Interviewer: The target is ribulose-phosphate 3-epimerase from Candidatus Magasanikbacteria, and the binder is a nanobody.
Target sequence: MRPSVFAPAVLAHTFLEFESQIKKIDIGLFPYVHIDVMDGKFVPHTSFKEIDRLEGLASNLPFELHLMVEDPLAELEKWAAVGNVFRIIFHIESGRNLDVAMALAEDTELAVGLAIKPQTPLSSLVPYLDRIDVAQFMTVNPGAQGEKFIAGVLENISEFNKSREGILTSVDGAVNLTTLPELIKRGVDIFTVGSAFRHAPDVKKTYKAMKAMIASQKIN
Starting nanobody sequence: EVQLVESGGGLVQPGGSLRLSCAASGRTLSDELIGWFRQAPGQEREFVALIAWDGSFTDYSDSAKGRFTISRDNAKNTVYLQMNSLKPEDTGVYFCAAFDDDDEDWAYWGQGTQVTVSS

Predicted starting complex, target first:
């Protein structure tokens, strides 16, 4: 069984909100931060725009960028000076410059992943399987808060895992103590956790409970 | 450090009920998670239920959901497993365990209590 990874997701509309969320999760438990990047076009919301202020951030966590943007090439160029970005998760549904943006990330030695919406056919990933390290399954509609878990995605995850070889499977959306058991059963490698950590009174306790649920499967 | 002692097992007919207790002694367990596991003869130990020590969270295996209830009594430093609608396949030794933060695993185990569901 591969080691399971929990990655905190930060969805922030202002830089101050971003700093506050980072401070809450930068507690020595997580290998990186998953940053939601939104342009107001691919999704109806925007994320903070002051990327240059990251130089002053009191955190050494590596960044994974989730690009919920219409033009991922233009967005990737904005992040070029940020030295702790290690992986880009593009959306397969981005209709502009996706292949060029992926090639740029490859040429700059960034790890590459693709996110897929619940309604997008799993077969859409087939042309990209030899170019990605991570397949990210959105378990809610991207960019919306309070969205309900879309259980139909579980079948897509199971089907993908039959032949994924070295590609890691990631889930993003409504990952919490209630949904986690079904995700564990489907063989998910990376659990991207947003609101369950943001709203937790004690992130460390929530993390411990999630780890205990993983450990319970090893006993079985 | 932490010592766990199970009690409440026994022989019961199908459809019956039992209440298992897991008494903890030693240091206060304010951050610990407590779980119930079971093992039938010749089988691997399997998860039944868990509870956060503060009661904020519970989880159940598919076979336990709807029939078993995990709870705790802080005054008695005790965790309970109420088992209803018992079936022959529930037969086994029931263990309680405590999750260890450093190992990130179920590291502290009781000796077990036998549950037998038979006509």
């Amino acid at each position: 069984m591969r080691p399971s990874v929990f990655a905190p997701a930060v969805l922030a509309h202002t830089f101050l909100e971003f700093e506050s969320q980072i401070k809450k999760i930068d507690i020595g438990l997580f290998p990186y931060v998953h940053i939601d990047v939104m342009d107001g076009k691919f999704v109806p919301h925007t994320s903070f725009k002051e990327i240059d202020r990251l130089e002053g951030l009191a955190s050494n966590l590596p960044f994974e960028l989730h690009l919920m943007v219409e033009d991922p090439l233009a967005e990737l160029e904005k992040w070029a000076a940020v030295g702790n970005v290690f992986r880009i998760i593009f959306h397969i549904e981005s209709g502009r410059n996706l292949d060029v943006a992926m090639a740029l990330a490859e040429d700059t030695e960034l790890a590459v992943g693709l996110a897929i919406k619940p309604q997008t056919p799993l077969s859409s990933l087939v042309p990209y399987l030899d170019r990605i390290d991570v397949a990210q399954f959105m378990t809610v509609n991207p960019g919306a808060q309070g969205e309900k878990f879309i259980a139909g995605v579980l079948e897509n995850i199971s089907e993908f895992n039959k032949s994924r070889e070295g590609i890691l499977t990631s889930v993003d959306g409504a990952v919490n103590l209630t949904t986690l058991p079904e995700l564990i059963k489907r063989g998910v490698d990376i659990f991207t956790v947003g609101s369950a950590f943001r709203h937790a009174p004690d992130v460390k306790k929530t993390y411990k409970a999630m780890k205990a649920m993983i450990a319970s499967q090893k006993i079985n | 450090e932490v010592q766990l002692v199970e009690s409440g097992g026994g022989l019961v007919q199908p459809g019956g009920s039992l209440r298992l207790s897991c008494a903890a002694s030693g240091r206060t367990l304010s951050d610990e998670l407590i779980g119930w596991f079971r093992q039938a003869p010749g089988q691997e130990r399997e998860f039944v239920a868990l509870i956060a020590w503060d009661g904020s969270f519970t989880d159940y295996s598919d076979s336990a959901k709807g029939r078993f209830t995990i709870s705790r009594d802080n005054a008695k430093n005790t965790v309970y497993l109420q088992m209803n609608s018992l079936k022959p396949e529930d037969t086994g030794v029931y263990f309680c365990a405590a999750f260890d933060d450093d190992d990130e695993d179920w590291a502290y185990w009781g000796q077990g209590t036998q549950v037998t569901v038979s006509s």
Every structure and every binding outcome discussed here is computed, not measured at the bench. Take the starting nanobody as the parent. The first mutant changes two residues of the third CDR loop, Phe99 to Ile and Asp105 to Trp. Should I expect this pair to leave binding to the target intact, or change it?

Designer: Change it, for the worse, and by a large predicted margin. In the parent, the binder's Phe99 packs against the target's Lys211 and Ala212, while Asp105 only grazes Ala215. In the mutant, the model no longer settles on a placement it trusts, so there are no new contacts to read. Losing the aromatic ring at 99 may matter, but the two mutations come together and neither can be blamed alone.

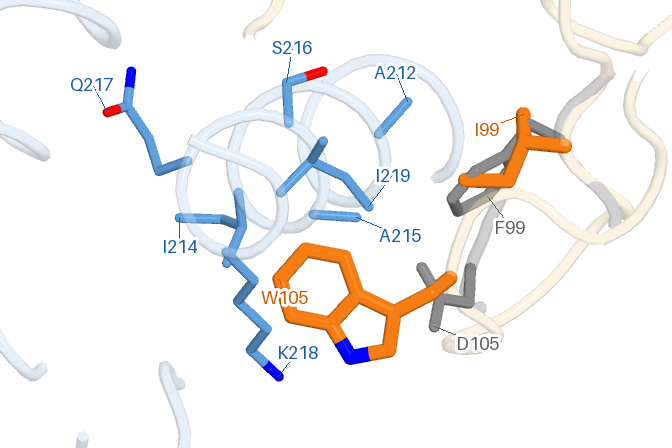
Close-up of Phe99 to Ile and Asp105 to Trp laid onto the parent's pose, with old side chains gray, new ones orange and target residues blue, including Ala212, Ala215 and Ile219. In every panel, a dashed line is a polar contact in that particular model; the text counts only contacts that most of the models share.

Interviewer: Next, from the same parent, Asp59 to Glu in the second CDR loop and Asp101 to Phe in the third. Should I prioritize this mutant when choosing which binders to make?

Designer: No, deprioritize it; predicted binding falls. Asp101 of the binder forms a salt bridge with the target's Lys208. Phe101 still lies against Lys208 and adds Tyr207, but it has no charge to offer the lysine, which is a likely part of the loss. Glu59 swaps a light touch on Pro181 and Met213 for packing on Leu177. Elsewhere, the binder's Glu104 and Trp106 lose their hydrogen bonds to the target's Tyr207 and Ser216.

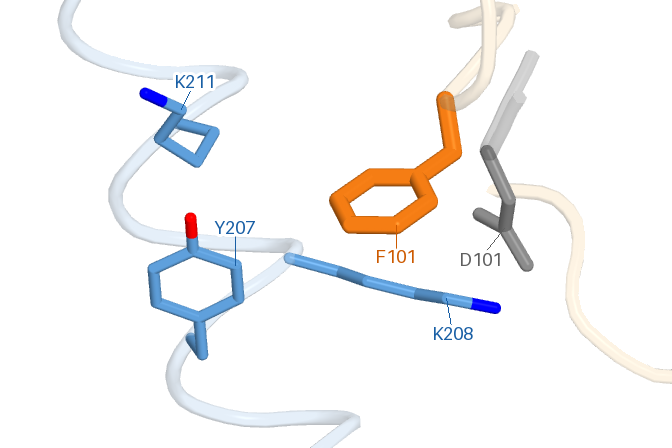
Close-up of Asp101 to Phe with the target's Tyr207, Lys208 and Lys211.

Interviewer: Now Phe99 to Thr with Trp106 to Tyr, both in the third CDR loop. Is the effect on affinity positive, negative or null?

Designer: Negative, and the predicted drop is large. The parent's Trp106 packs on the target's Ala212, Ala215 and Ile219 and hydrogen-bonds to Ser216. Tyr106 keeps only Ala215 and Ile219. Thr99 has lost Lys211 and Ala212 and just brushes Ala215. The whole binder shifts, and new salt bridges from its Asp31 to the target's Lys204 and Lys208 don't make up for it. Threonine's small side chain probably fills less of the space Phe99 held, though the tyrosine could share the blame.

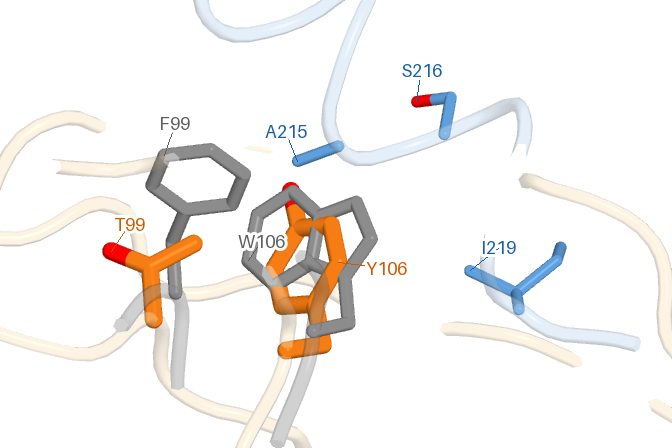
Close-up of Trp106 to Tyr and Phe99 to Thr, the old binder laid onto the new pose, with the target's Ala215, Ser216 and Ile219.

Interviewer: Phe57 to Ile in the second CDR loop, together with Phe99 to Gly. Is this mutant a poorer binder of the target than the parent?

Designer: Yes, a much poorer binder, as predicted. Phe57 of the parent packs on the target's Leu177, Ala209 and Met213, and Phe99 on Lys211 and Ala212. With both rings gone, the model finds no binding arrangement it can stand behind. Glycine has no side chain to pack with, so a loss at 99 is easy to imagine, but the contribution of isoleucine at 57 stays hidden.

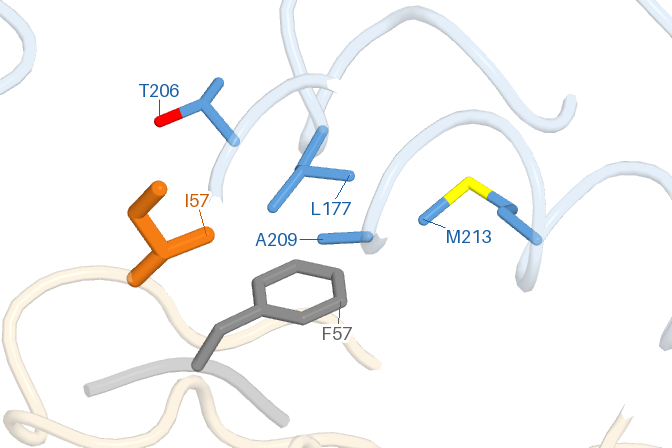
Close-up of Phe57 to Ile with the target's Leu177, Ala209 and Met213.

Interviewer: Ser30 to Thr in the first CDR loop, with Phe57 to Arg. Is this one a stronger or weaker binder than the parent?

Designer: Weaker, by a wide predicted margin. Residue 30 makes no steady contact with the target before or after. Arg57 keeps Ala209 but gives up the Leu177 and Met213 contacts that Phe57 had. The binder's Asp62 also loses its salt bridge with the target's Lys185, and Trp106 its hydrogen bond to Ser216. A charged side chain is probably a poor stand-in for a ring against leucine and methionine.

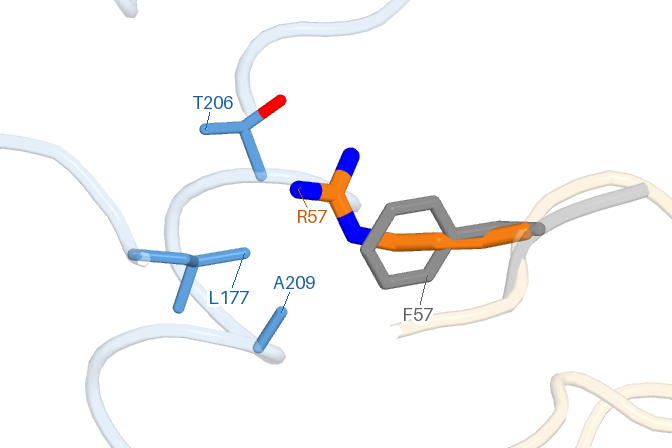
Close-up of Phe57 to Arg, the old binder laid onto the new pose, with the target's Leu177, Thr206 and Ala209.

Interviewer: Leu33 to Ile in the first CDR loop, and Trp106 to Phe. Should I expect that pair to leave binding intact, or change it?

Designer: Change it, for the better, according to the prediction, so this mutant becomes the parent. Ile33 keeps the target's Lys208 and Ala209, as Leu33 did, and adds Ala212. Phe106 gives up the hydrogen bond to Ser216 but packs on that serine along with Ala212, Ala215 and Ile219. The binder's Phe99 gains Ala215 too. A purely hydrophobic ring seems to suit this alanine-rich surface, although the two mutations aren't separated.

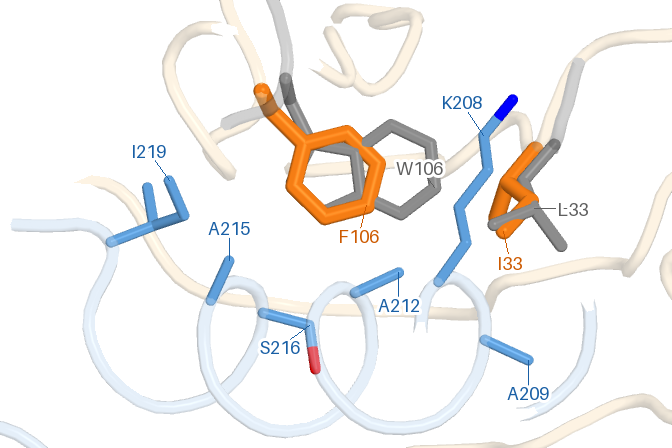
Close-up of Trp106 to Phe and Leu33 to Ile with the target's Lys208, Ala209, Ala212, Ala215, Ser216 and Ile219.

Interviewer: On that new parent, Asp101 to Ser and Asp105 to Tyr. Should I prioritize it?

Designer: No particular reason; predicted binding is about unchanged. Ser101 still packs on the target's Lys208 but loses the salt bridge. Tyr105 merely skims Ala215, much as Asp105 did. Arg45 of the binder gains a hydrogen bond from its backbone to the target's Asn220, while Phe99 lets go of Lys208. So the charge at 101 appears helpful rather than essential, unless Tyr105 is quietly compensating. The parent stays.

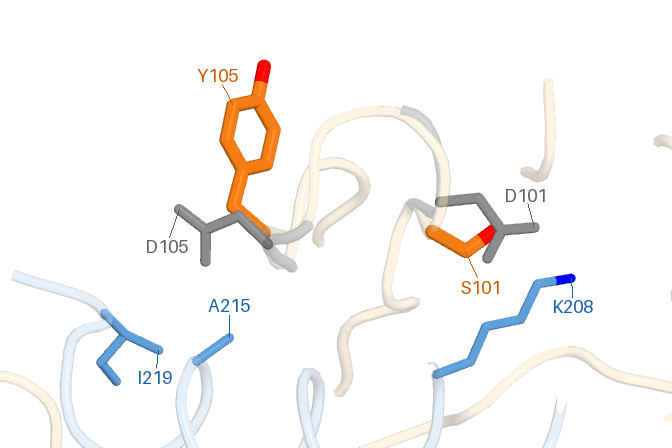
Close-up of Asp101 to Ser and Asp105 to Tyr with the target's Lys208, Ala215 and Ile219.

Interviewer: Ala52 to Val in the second CDR loop, and Asp103 to Thr in the third. Is the effect on affinity positive, negative or null?

Designer: Positive, by prediction, and this mutant is the parent from here on. The contacts explain little of it. Ala52 has no steady contact with the target, and Val52 only grazes Ala209. Residue 103 touches nothing before or after, and the binder's Glu104 even loses its packing on Tyr207. Valine's extra bulk may help a little, but that is a guess.

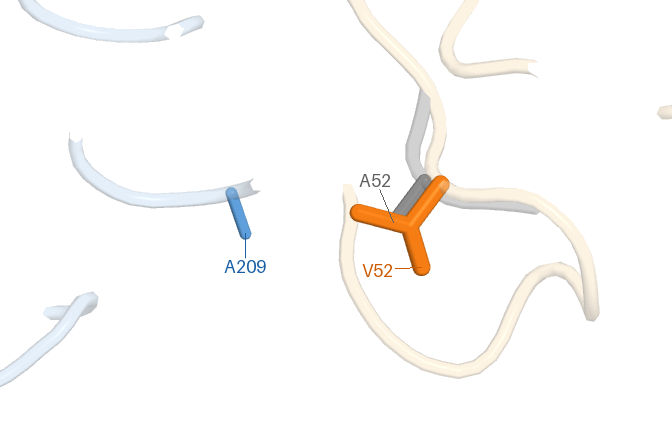
Close-up of Ala52 to Val with the target's Ala209.

Interviewer: Phe57 to Ile again, this time with Asp105 to Trp. Is this mutant a poorer binder than the parent?

Designer: Yes, a poorer binder in the prediction. Phe57 now packs on the target's Leu177 and Met213, and Ile57 holds only Leu177. Trp105 gains real contacts, with Ala215, Lys218 and Ile219, where Asp105 had barely any. Those additions don't rescue the mutant. The smaller side chain at 57 probably covers less of the target, though the tryptophan may carry a cost of its own.

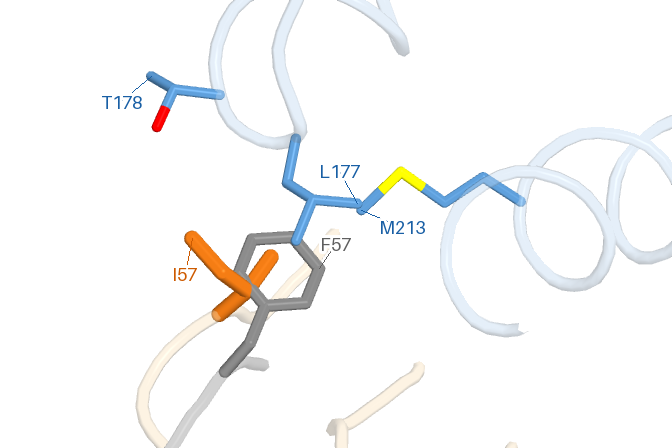
Close-up of Phe57 to Ile with the target's Leu177, Thr178 and Met213.

Interviewer: Phe57 to Asn, with Phe106 to Arg. Stronger or weaker than the parent?

Designer: Weaker, and the model expects a large loss. In the parent, Phe57 covers the target's Leu177 and Met213, while Phe106 sits on Ala212, Ala215 and Ser216. Replace both rings with polar or charged groups and no reliable complex emerges. That fits two hydrophobic contact points being given up at once, but the pair can't say which matters more.

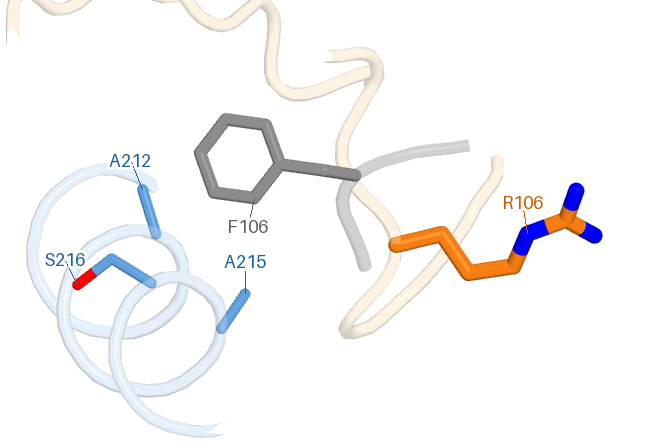
Close-up of Phe106 to Arg with the target's Ala212, Ala215 and Ser216.

Interviewer: Ile33 to Asp in the first CDR loop, and Phe99 to Val in the third. Should I expect binding to stay intact, or change?

Designer: Change, for the worse, with a large predicted drop. Asp33 hydrogen-bonds to the backbone of the target's Ala209 but loses the packing on Lys208. Val99 keeps only Ala212 of the four residues Phe99 covers: Lys208, Lys211, Ala212 and Ala215. The binder's Asp62 also drops its salt bridge with Lys185. A charged group replacing isoleucine beside alanines and a smaller side chain at 99 are both plausible causes.

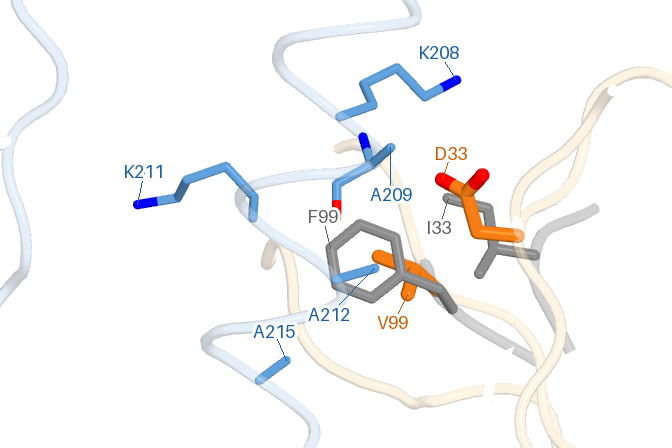
Close-up of Ile33 to Asp and Phe99 to Val with the target's Lys208, Ala209, Lys211, Ala212 and Ala215.

Interviewer: Phe99 to Tyr, with Glu104 to Lys, both in the third CDR loop. Should I prioritize this mutant?

Designer: No particular reason; binding is predicted to stay about level, and the parent is kept. Tyr99 holds all four target residues that Phe99 does. Glu104 loses more: its hydrogen bond to Tyr207 and its salt bridge with Lys211 both go, and Lys104 hardly meets the target. Meanwhile the binder's Asp101 picks up a salt bridge with Lys211, which may offset the swap of a negative charge for a positive one.

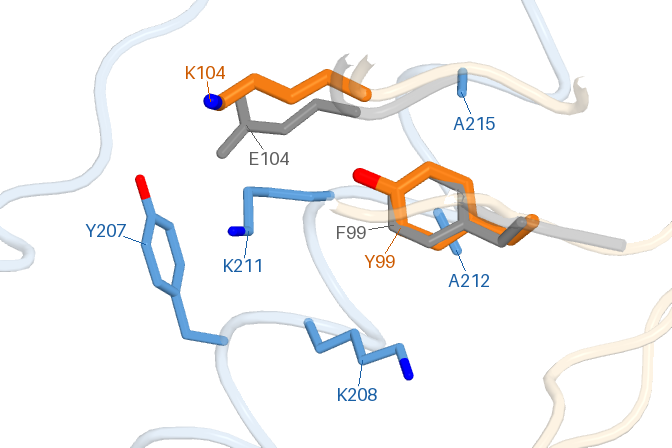
Close-up of Phe99 to Tyr and Glu104 to Lys with the target's Tyr207, Lys208, Lys211, Ala212 and Ala215.

Interviewer: Ile33 to Tyr and Phe99 to Trp. Positive, negative or null for affinity?

Designer: Negative, and strongly so in the prediction. On paper the contacts look respectable. Tyr33 keeps the target's Lys208, Ala209 and Ala212 and adds a hydrogen bond to the backbone of Lys205. Trp99 keeps Lys211, Ala212 and Ala215. But the binder's Asp31 loses its backbone hydrogen bond to Lys208, and Glu104 loses its hydrogen bond to Tyr207 and its packing on Lys211. Two larger side chains may be crowding their neighbors.

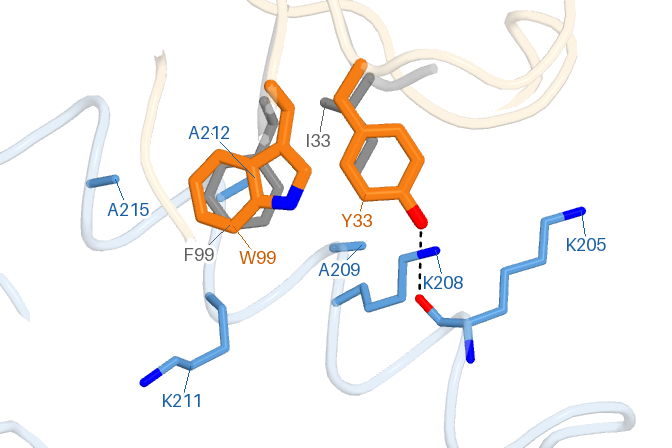
Close-up of Phe99 to Trp and Ile33 to Tyr with the target's Lys205, Lys208, Ala209, Lys211, Ala212 and Ala215.

Interviewer: Ile33 to Asn, with Leu50 to Gln in the second CDR loop. Is it a poorer binder than the parent?

Designer: Yes, far poorer by prediction. Asn33 only skims the target's Lys208, Ala209 and Ala212, where Ile33 packs firmly. Gln50 keeps Leu50's contact with Met213 and even gains a hydrogen bond to Ser216, which evidently isn't enough. Both mutations put polar groups where hydrophobic ones were, a likely reason for the fall.

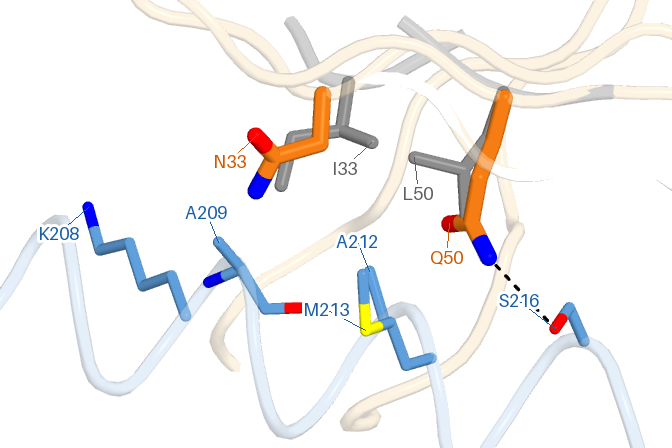
Close-up of Ile33 to Asn and Leu50 to Gln with the target's Lys208, Ala209, Ala212, Met213 and Ser216.

Interviewer: Asp101 to Gly and Phe106 to Gly. Stronger or weaker?

Designer: Weaker, with a large predicted loss. Asp101's salt bridge with the target's Lys208 disappears, and Gly106 has no steady contact in place of Phe106's packing on Ala212, Ala215 and Ser216. The binder moves, and a new salt bridge from its Asp31 to Lys208 doesn't restore what is lost. Removing two side chains leaves little to hold on with at either position.

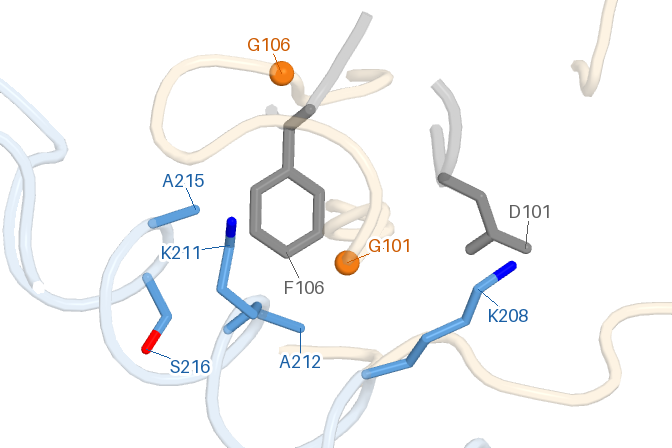
Close-up of Phe106 to Gly and Asp101 to Gly with the target's Lys208, Lys211, Ala212, Ala215 and Ser216.

Interviewer: Phe99 to Leu, with Asp101 to Ser. Intact, or changed?

Designer: Changed, for the worse, and the predicted effect is large. Leu99 packs only on the target's Ala212, and Ser101 just brushes Lys208, with no salt bridge. Serine at 101 was roughly neutral earlier, alongside Tyr105 and on a slightly different parent. That points suspicion at leucine, which is hydrophobic but lacks the aromatic ring, without proving it.

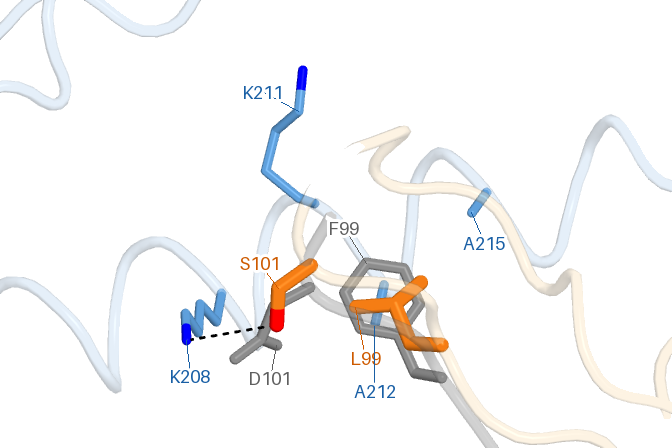
Close-up of Phe99 to Leu and Asp101 to Ser with the target's Lys208, Lys211, Ala212 and Ala215.

Interviewer: Leu50 to Gly and Asp101 to Gln. Should I prioritize that one?

Designer: No, deprioritize it; binding is predicted to fall a long way. Gly50 loses Leu50's packing on the target's Met213. Gln101 still lies on Lys208, but it is neutral, so the salt bridge is gone. Losing a hydrophobic side chain at 50 could well be the heavier cost, since position 101 has tolerated a neutral residue before, but the pair doesn't settle it.

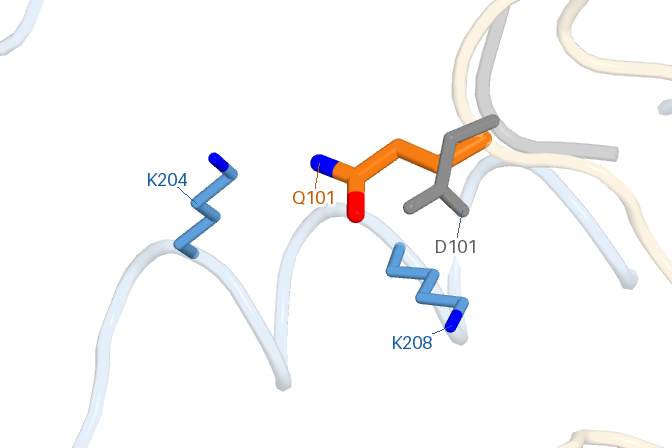
Close-up of Asp101 to Gln with the target's Lys204 and Lys208.

Interviewer: Ile34 to Val in the first CDR loop, and Trp53 to Glu in the second. Is the effect on affinity positive, negative or null?

Designer: Positive, by prediction, and this mutant replaces the parent. Trp53 packs on the target's Lys205. Glu53 turns to Lys208 instead, packing on it and forming a salt bridge. A negative charge suits a lysine, which probably helps. Residue 34 has no steady contact with the target in either version, so any part it plays is not visible.

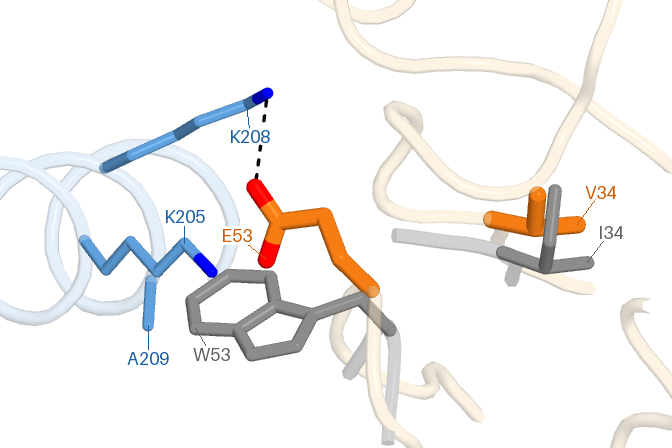
Close-up of Trp53 to Glu and Ile34 to Val with the target's Lys205, Lys208 and Ala209.

Interviewer: Which design stands best once all of these are weighed?

Designer: That one, carrying Ile33, Val34, Val52, Glu53, Thr103 and Phe106. It is predicted to bind far better than the starting nanobody, and its modelled interface is a confident one.
Best design sequence: EVQLVESGGGLVQPGGSLRLSCAASGRTLSDEIVGWFRQAPGQEREFVALIVEDGSFTDYSDSAKGRFTISRDNAKNTVYLQMNSLKPEDTGVYFCAAFDDDTEDFAYWGQGTQVTVSS

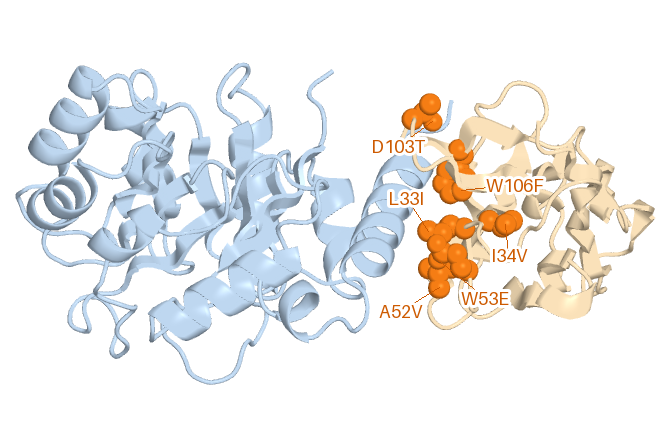
The whole complex of the best design, target pale blue and binder pale orange, with the side chains that differ from the start shown as orange spheres.

Interviewer: So what does this target want from a binder?

Designer: The predictions favor a hydrophobic core ringed by negative charge. At the center is binder position 99, over the target's Lys208, Lys211, Ala212 and Ala215. Phe or Tyr works there. Ile, Thr, Gly, Val, Leu and Trp all appear in mutants that fall badly, though always with a second mutation. Position 106 favors Phe over the target's Ala212, Ala215, Ser216 and Ile219; Tyr, Arg and Gly sit in losing pairs.

Around that core, keep Ile at 33, Leu at 50 and Phe at 57, facing the target's helix residues Ala209 and Met213 and its loop residue Leu177. Polar, charged or missing side chains at these positions come only in losing pairs, as do Tyr at 33 and Ile at 57.

At the rim, acids suit the target's lysines: Glu53 and Asp101 with Lys208, Glu104 with Lys211, and Asp62 with Lys185. Single charges there look more forgiving, since Ser101 and Lys104 each appear in a mutant that holds level. What to avoid is trading core packing for a new hydrogen bond or salt bridge: in these predictions, such gains never rescue a mutant that loses its hydrophobic grip.